# Refining a minibinder against a DUF3788 protein

The target is a DUF3788 domain-containing protein from Chloroflexota, and the starting design is a 78-residue minibinder. All structures and binding effects described here are computed predictions, not measurements.

Target sequence: MTDERLLDRNNPPEPELIRQLIGDEAFSLWEQVNQYLQKQYPDFQGGMTYYNAQRGWGQDYRKGAQRLCMLFPERGGLTAFLTLSQDGEEAAQARIRYFNARLRTLLNQPSALPQGRWLWMRLEDYTDLVSLKLLLEITSSYPK

Starting design: HMSPEEKMAKLREARRLYVEHHRELMRDLRATSDPQERRELRHALQLLYENFQQALREIFGDEEGSEIAEAYYRLMNN

A model of the two together, with the target as the first chain:
């Protein structure tokens, strides 16, 4: 396996394939974030979904049309994808000092959207998980 | 499966991340008087500690990892 992502639409990944791709350390983060989401956001159903040919398979957490986030295994790690509304963006920016350096850097970048942002957040260590948990608490409670 | 040298390297990295982020959050906590902001910062500090503890439990096992994490907690919150 030499690809950066799980790109085969016809082969939904099993946990063992995910572990082989991302490695044991990142697999621990993968398990922890999935357990956290299932416990703290039980109304959002988790499911492995093929996103597109560039991004591949990811664990999608949604409640109807509303997506909480999506987690993409990739070589050596994983990336969380979130779409922040304008209100969510403002709330996150107001609290930017609570986040680790990686998330602060992302939030300081210009957004491609006129309101809100698409956030692609690589998770490499547990402070990334802390930042993701805080971000979800801040942004998931506001109406769109 | 980890050698003692690998365990110590992982401890140093986990500790470095904890100390750095704890220091930043504590600086902000000491600088603000707003009660809601203080509650949010204390919550962030608690989440940081819980995840640090989990990282150490994965390195050293539940009992020893928790004891080491608690020792650093006491040191940092003196």
């Amino acid at each position: 396996m030499t690809d950066e992502r799980l790109l085969d639409r016809n082969n939904p990944p099993e946990p063992e394939l995910i572990r082989q791709l991302i490695g044991d350390e990142a697999f621990s983060l993968w398990e922890q974030v999935n357990q956290y989401l299932q416990k703290q956001y039980p109304d959002f159903q988790g499911g492995m979904t093929y996103y597109n040919a560039q991004r591949g398979w990811g664990q999608d957490y949604r409640k109807g049309a509303q997506r909480l986030c999506m987690l993409f295994p990739e070589r050596g790690g994983l990336t969380a994808f979130l779409t922040l509304s304008q209100d969510g963006e403002e709330a996150a920016q107001a609290r930017i000092r609570y986040f680790n350096a990686r998330l602060r850097t992302l939030l300081n970048q210009p957004s491609a959207l006129p309101q809100g942002r698409w956030l692609w957040m690589r998770l490499e260590d547990y402070t990334d998980l802390v930042s993701l948990k805080l971000l979800l608490e801040i942004t998931s409670s506001y109406p769109k | 499966h980890m050698s003692p040298e690998e365990k110590m390297a992982k401890l140093r990295e986990a500790r470095r991340l904890y100390v750095e982020h704890h220091r930043e959050l504590m600086r902000d906590l000491r600088a603000t008087s707003d009660p809601q902001e203080r509650r949010e910062l204390r919550h962030a500090l608690q989440l940081l500690y819980e995840n640090f503890q989990q990282a150490l439990r994965e390195i050293f096992g539940d009992e020893e990892g928790s004891e080491i994490a608690e020792a650093y907690y006491r040191l940092m919150n003196n």

The binder lays two helices across a mostly helical site. At one end, its Leu17, Phe52 and Ala55 surround target Tyr126, which also hydrogen-bonds to the binder backbone at positions 14 and 18. At the other, its Leu25 and Leu41 rest against target Tyr98, while its Glu24, Glu37 and Glu40 pair with target Arg104, Arg97 and Arg95, respectively.

Each step makes one or two swaps in the reference, the best design so far, and is judged against it.

## Step 1: Q54N and E58V

Together, Q54N and E58V are predicted to be harmless but bring no gain. Binder position 54 only grazes target Gln32 with either amide. Valine gives up the hydrogen bonds from Glu58 to target Ser28 and Gln32, suggesting that they contribute little. The starting design remains the reference.

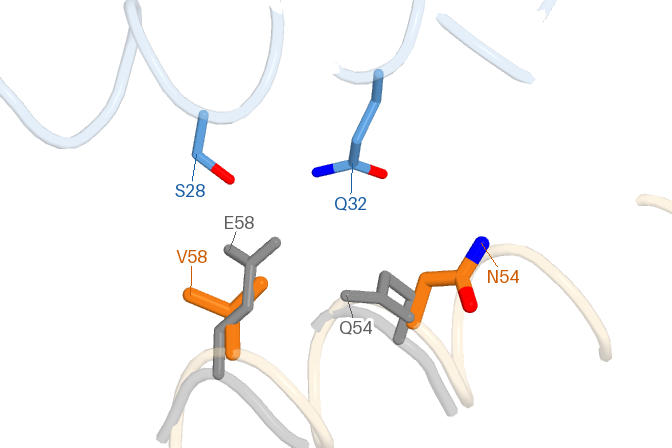
E58V and Q54N beside target Ser28 and Gln32, with old side chains gray, new ones orange and target residues blue. The close-ups each come from a single predicted structure, whose polar contacts are dashed; only those that persist from model to model count as bonds in the text.

## Step 2: L17F and F52V

The variant with L17F and F52V underperforms severely in silico. Both original residues lie against target Tyr126, and the altered binder cannot be placed reliably. Enlarging one neighbor and shrinking another may spoil the fit around that ring, though their effects cannot be separated.

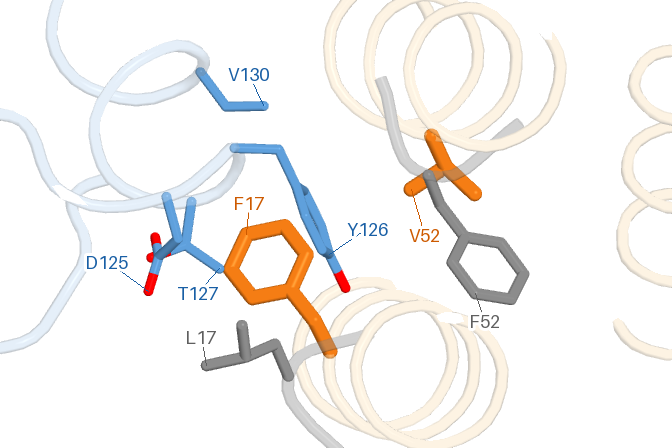
L17F and F52V with target Asp125, Tyr126, Thr127 and Val130.

## Step 3: Y18F and E58R

Combining Y18F with E58R leaves the design about level by the score, so neither is kept. Binder residue 18 bonds to target Tyr126 through its backbone, which phenylalanine preserves. Arg58 still hydrogen-bonds to target Ser28 and leans on Gln32, so even a charge reversal seems tolerable here.

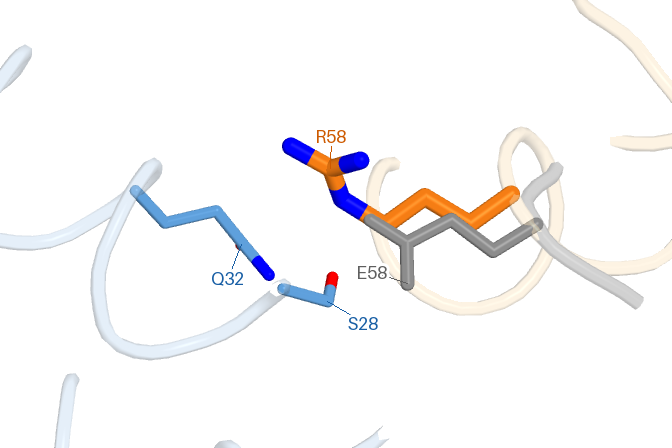
E58R beside target Ser28 and Gln32.

## Step 4: L41N

On its own, L41N is predicted to be very harmful. Binder Leu41 covers target Tyr98, and with asparagine no dependable binding arrangement emerges. A small polar amide is probably a poor substitute for a hydrophobic side chain against this aromatic ring.

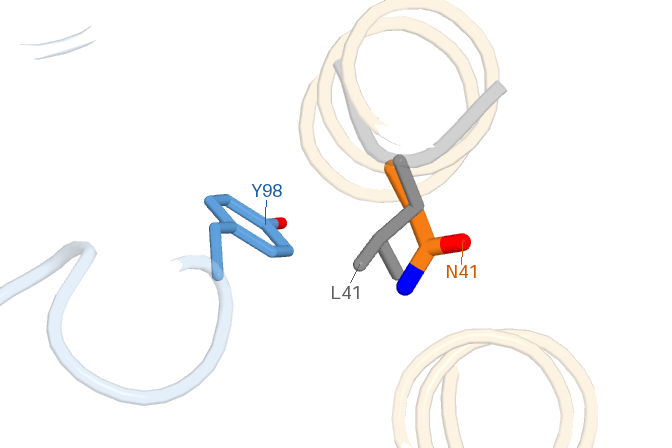
L41N next to target Tyr98.

## Step 5: H21Y and D28E

With H21Y and D28E, both on the first helix, the design outperforms the reference in silico. Binder His21 hydrogen-bonds to the backbone of target Tyr98 and touches Phe99. The longer tyrosine keeps both contacts, adds hydrogen bonds to target Ser131 and the Asn100 backbone, and reaches Thr127 and Val130.

Glu28, one methylene longer than aspartate, adds a salt bridge to the existing contact with target Arg97. Binder Leu48 also settles against target Val130. Either swap could account for the gain, and both enter the reference.

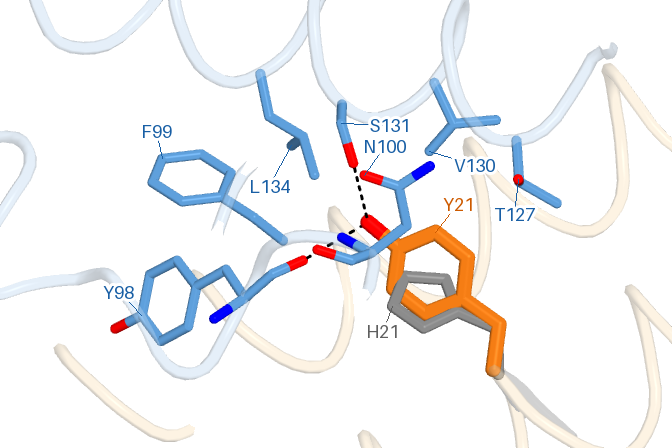
H21Y among target Tyr98, Phe99, Asn100, Thr127, Val130 and Ser131.

## Step 6: E24R and L47R

Introducing E24R and L47R gives a design that is inferior by the score. In the reference, Glu24 pairs with target Arg104, and Leu47 lies across target Val130, Lys133 and Leu134. The binder now sits differently, and neither arginine holds a lasting contact. Repulsion from the target's positive side chains is a plausible cause.

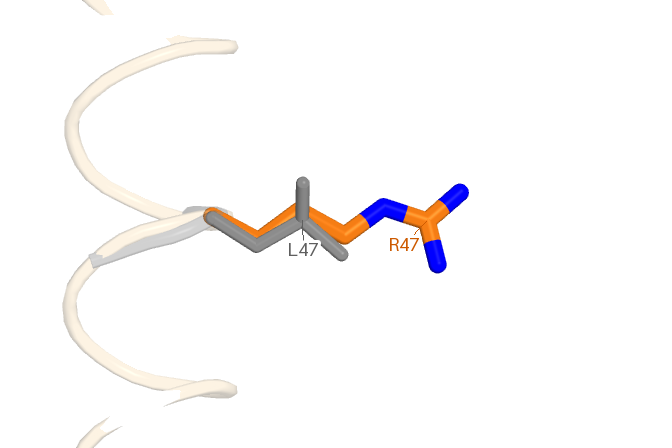
L47R, with the old binder laid onto the new pose and no target residue close enough to draw.

## Step 7: A55H

The single swap A55H is predicted to be helpful, and it is carried forward. This second-helix position touches target Tyr126 both before and after. With no new partner involved, the likely benefit is that histidine's flat ring offers the tyrosine more surface than a methyl group does.

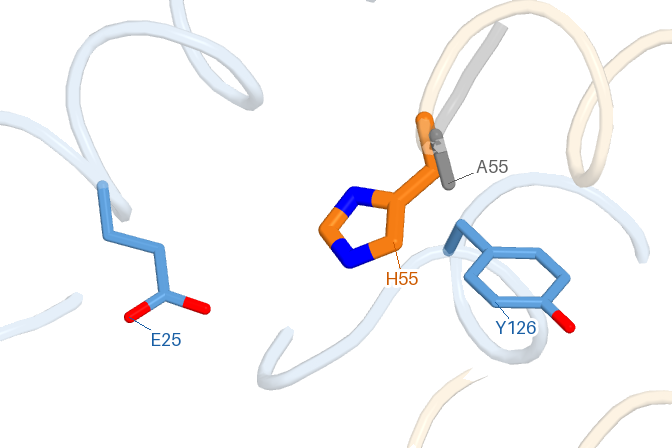
A55H with target Glu25 and Tyr126.

## Step 8: A14G and E58A

A design carrying A14G and E58A is superior by the score and becomes the reference. Gly14 retains the backbone hydrogen bond to target Tyr126, while Ala58 lets go of target Ser28 and Gln32. Binder Tyr21 packs against target Tyr98 here, but that contact comes and goes between models. The contacts do not clearly explain the gain.

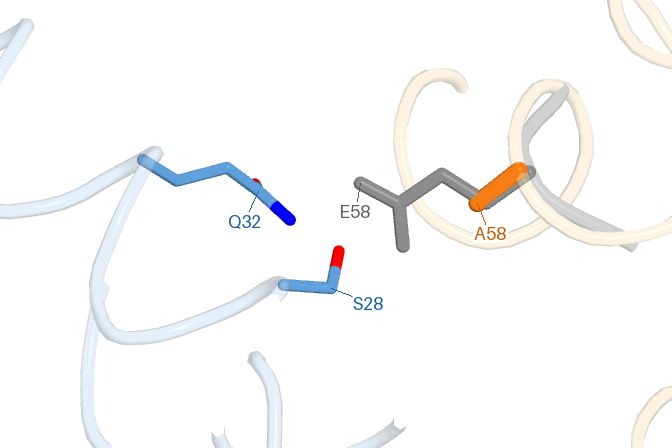
E58A near target Ser28 and Gln32.

## Step 9: K10I and L47F

Paired, K10I and L47F underperform in silico. Isoleucine cannot maintain the salt bridge from binder Lys10 to target Glu25. Phe47 keeps target Lys133 and Leu134 as partners but trades Val130 for Glu137, and binder Tyr21 loses its packing with target Tyr98. The lost charge pair, the bulkier ring or both may be responsible.

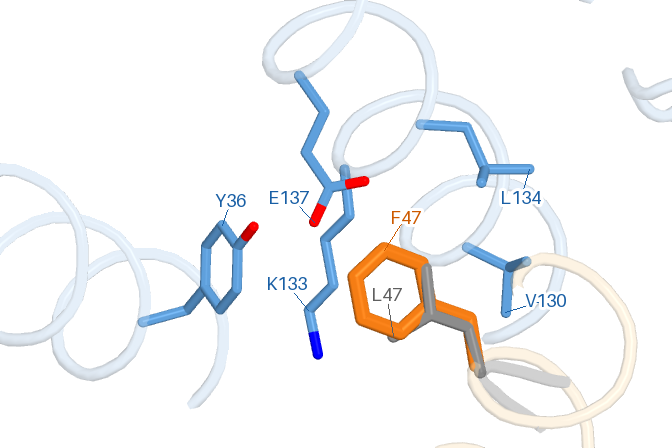
L47F among target Tyr36, Val130, Lys133, Leu134 and Glu137.

## Step 10: G14L and H43R

The combination of G14L and H43R is predicted to be strongly harmful. Leu14 keeps the backbone bond and adds packing against target Tyr126. Arg43 replaces histidine's hydrogen bond and packing with a salt bridge to the same target residue, Glu137, and binder Glu40 gains packing against target Arg95. These apparently favorable contacts leave the loss unexplained, although leucine might crowd the tyrosine.

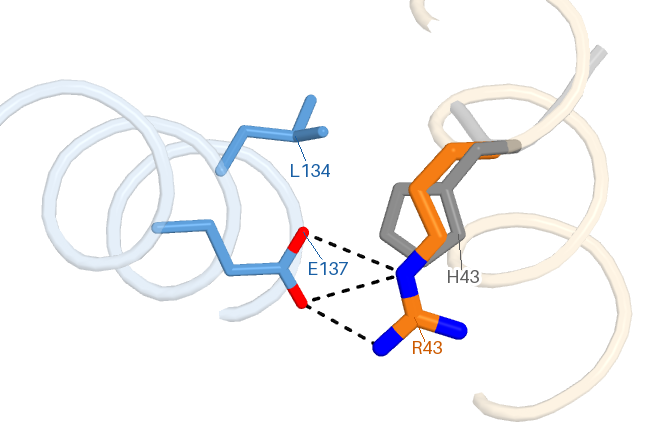
H43R beside target Leu134 and Glu137.

## Step 11: L41Y and H55L

Swapping in L41Y and H55L makes the design far inferior by the score. Tyr41 still meets target Tyr98, and Leu55 still meets target Tyr126, though binder Tyr21 no longer packs against Tyr98. Since the swapped positions keep their partners, side-chain shape may matter more than contact alone.

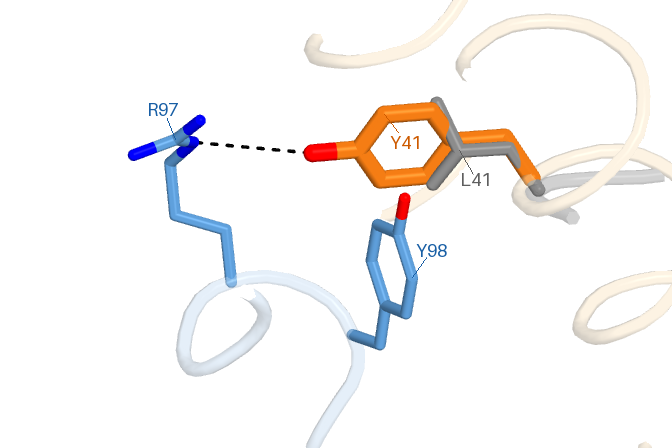
L41Y with target Arg97 and Tyr98.

## Step 12: Y21K and H55V

With Y21K and H55V, the binder greatly underperforms in silico, and its position on the target becomes uncertain. Lysine lacks the ring and hydroxyl with which Tyr21 engages the target loop at Phe99 and Asn100. Valine removes the ring beside target Tyr126. Either loss could unsettle the interface.

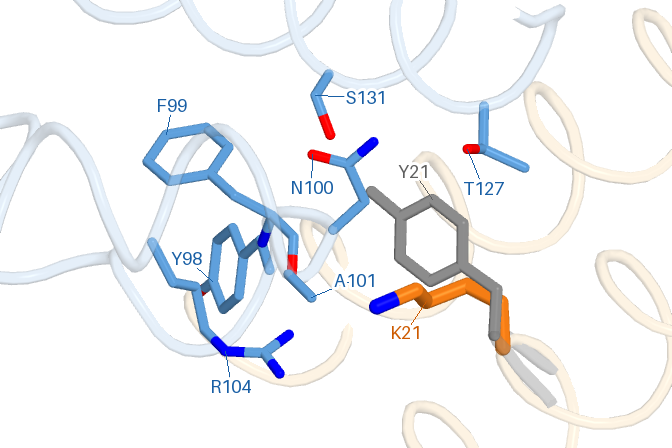
Y21K laid onto the earlier design's pose, near target Tyr98, Phe99, Asn100, Arg104 and Ser131.

## Step 13: Y21M and N51Q

Y21M with N51Q is predicted to be harmful. Met21 touches target Asn100 and Thr127 but makes none of tyrosine's hydrogen bonds. Gln51 keeps asparagine's contacts with target Tyr126, Val130 and Lys133, adding Leu129 and a hydrogen bond to Gln32. The losses at binder position 21 may outweigh these additions.

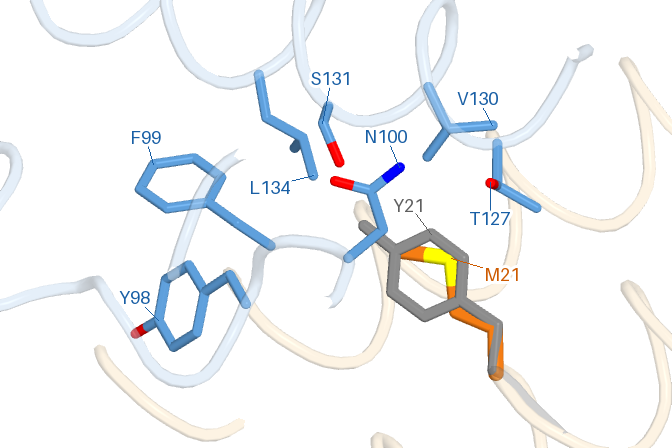
Y21M among target Tyr98, Phe99, Asn100, Thr127 and Ser131.

## Step 14: Y18F and N51Y

By the score, Y18F plus N51Y is far inferior to the reference. Phe18 again preserves its backbone bond. Tyr51 spreads over target Tyr126, Leu129, Val130 and Lys133 but loses asparagine's hydrogen bond to that lysine. Because Y18F appears tolerated in step 3, suspicion falls mainly on the large ring at position 51.

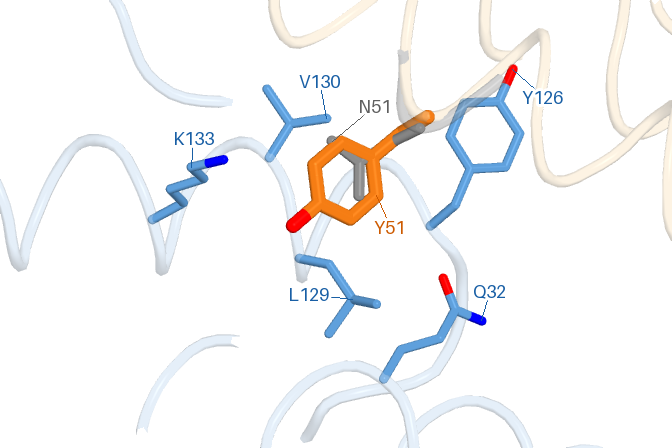
N51Y with target Gln32, Tyr126, Leu129, Val130 and Lys133.

## Step 15: L48V and H55I

The swaps L48V and H55I underperform by a wide margin in silico. Binder Leu48 only brushes target Tyr126, Thr127 and Val130, and the shorter valine no longer reaches Thr127. Ile55 stays against target Tyr126. Binder Leu17 gains packing with target Thr127, while binder Tyr21 loses it with target Tyr98. Both new residues are beta-branched, which may strain the second helix.

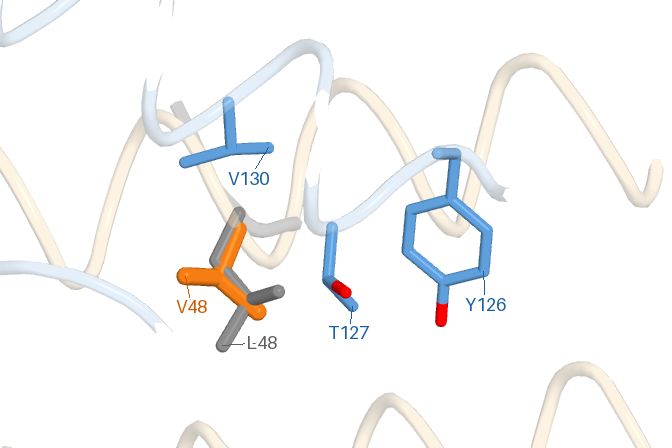
L48V near target Tyr126, Thr127 and Val130.

## Step 16: M8Q and N51T

Together, M8Q and N51T are predicted to be very helpful, and both are kept. Binder position 8 has no stable target contact with either residue. Thr51 preserves the packing against target Tyr126 and Val130 and the hydrogen bond to Lys133, and adds Leu129. Binder Gln54 now bonds to that lysine too.

Glutamine and tyrosine at position 51 also reach target Leu129, so threonine's compactness may matter more than the added contact. A contribution from M8Q cannot be excluded.

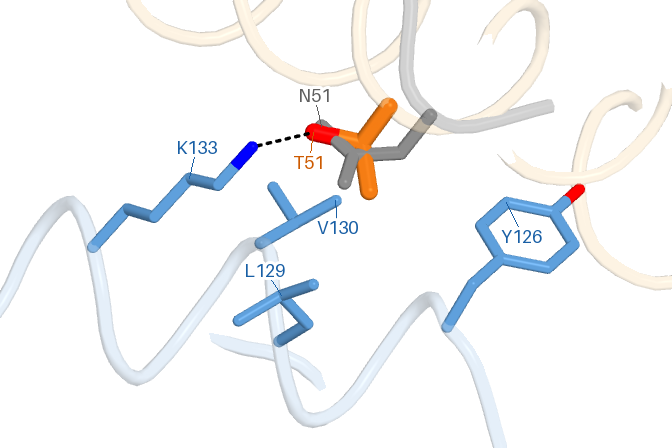
N51T among target Tyr126, Leu129, Val130 and Lys133.

## The resulting design

The best design comes from step 16 and carries M8Q, A14G, H21Y, D28E, N51T, A55H and E58A. It is far superior to the start by the score, and its interface is predicted with confidence.

Final sequence: HMSPEEKQAKLREGRRLYVEYHRELMRELRATSDPQERRELRHALQLLYETFQQHLRAIFGDEEGSEIAEAYYRLMNN

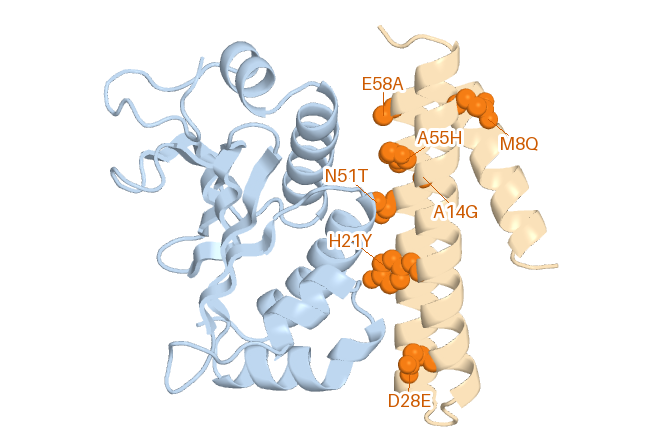
The final complex, with the target pale blue, the binder pale orange and side chains that differ from the start as orange spheres.

## What this target wants from a binder

The predictions favor close packing around two target tyrosines: binder Leu25 and Leu41 against Tyr98, and binder Leu17, Phe52 and His55 around Tyr126, with a small residue at position 14. Between them, they favor tyrosine at binder position 21, for both packing and hydrogen bonds, and compact, polar threonine at 51. Acidic side chains at binder positions 24, 28, 37 and 40 complement the target's arginines, while position 58 seems permissive.

The models argue against asparagine at binder position 41, arginines at 24 and 47, bulky replacements at 14 or 51, and aliphatic substitutes for His55. Only Leu41 over asparagine and His55 over alanine rest on single swaps. The other preferences are inferred from paired swaps and modelled contacts.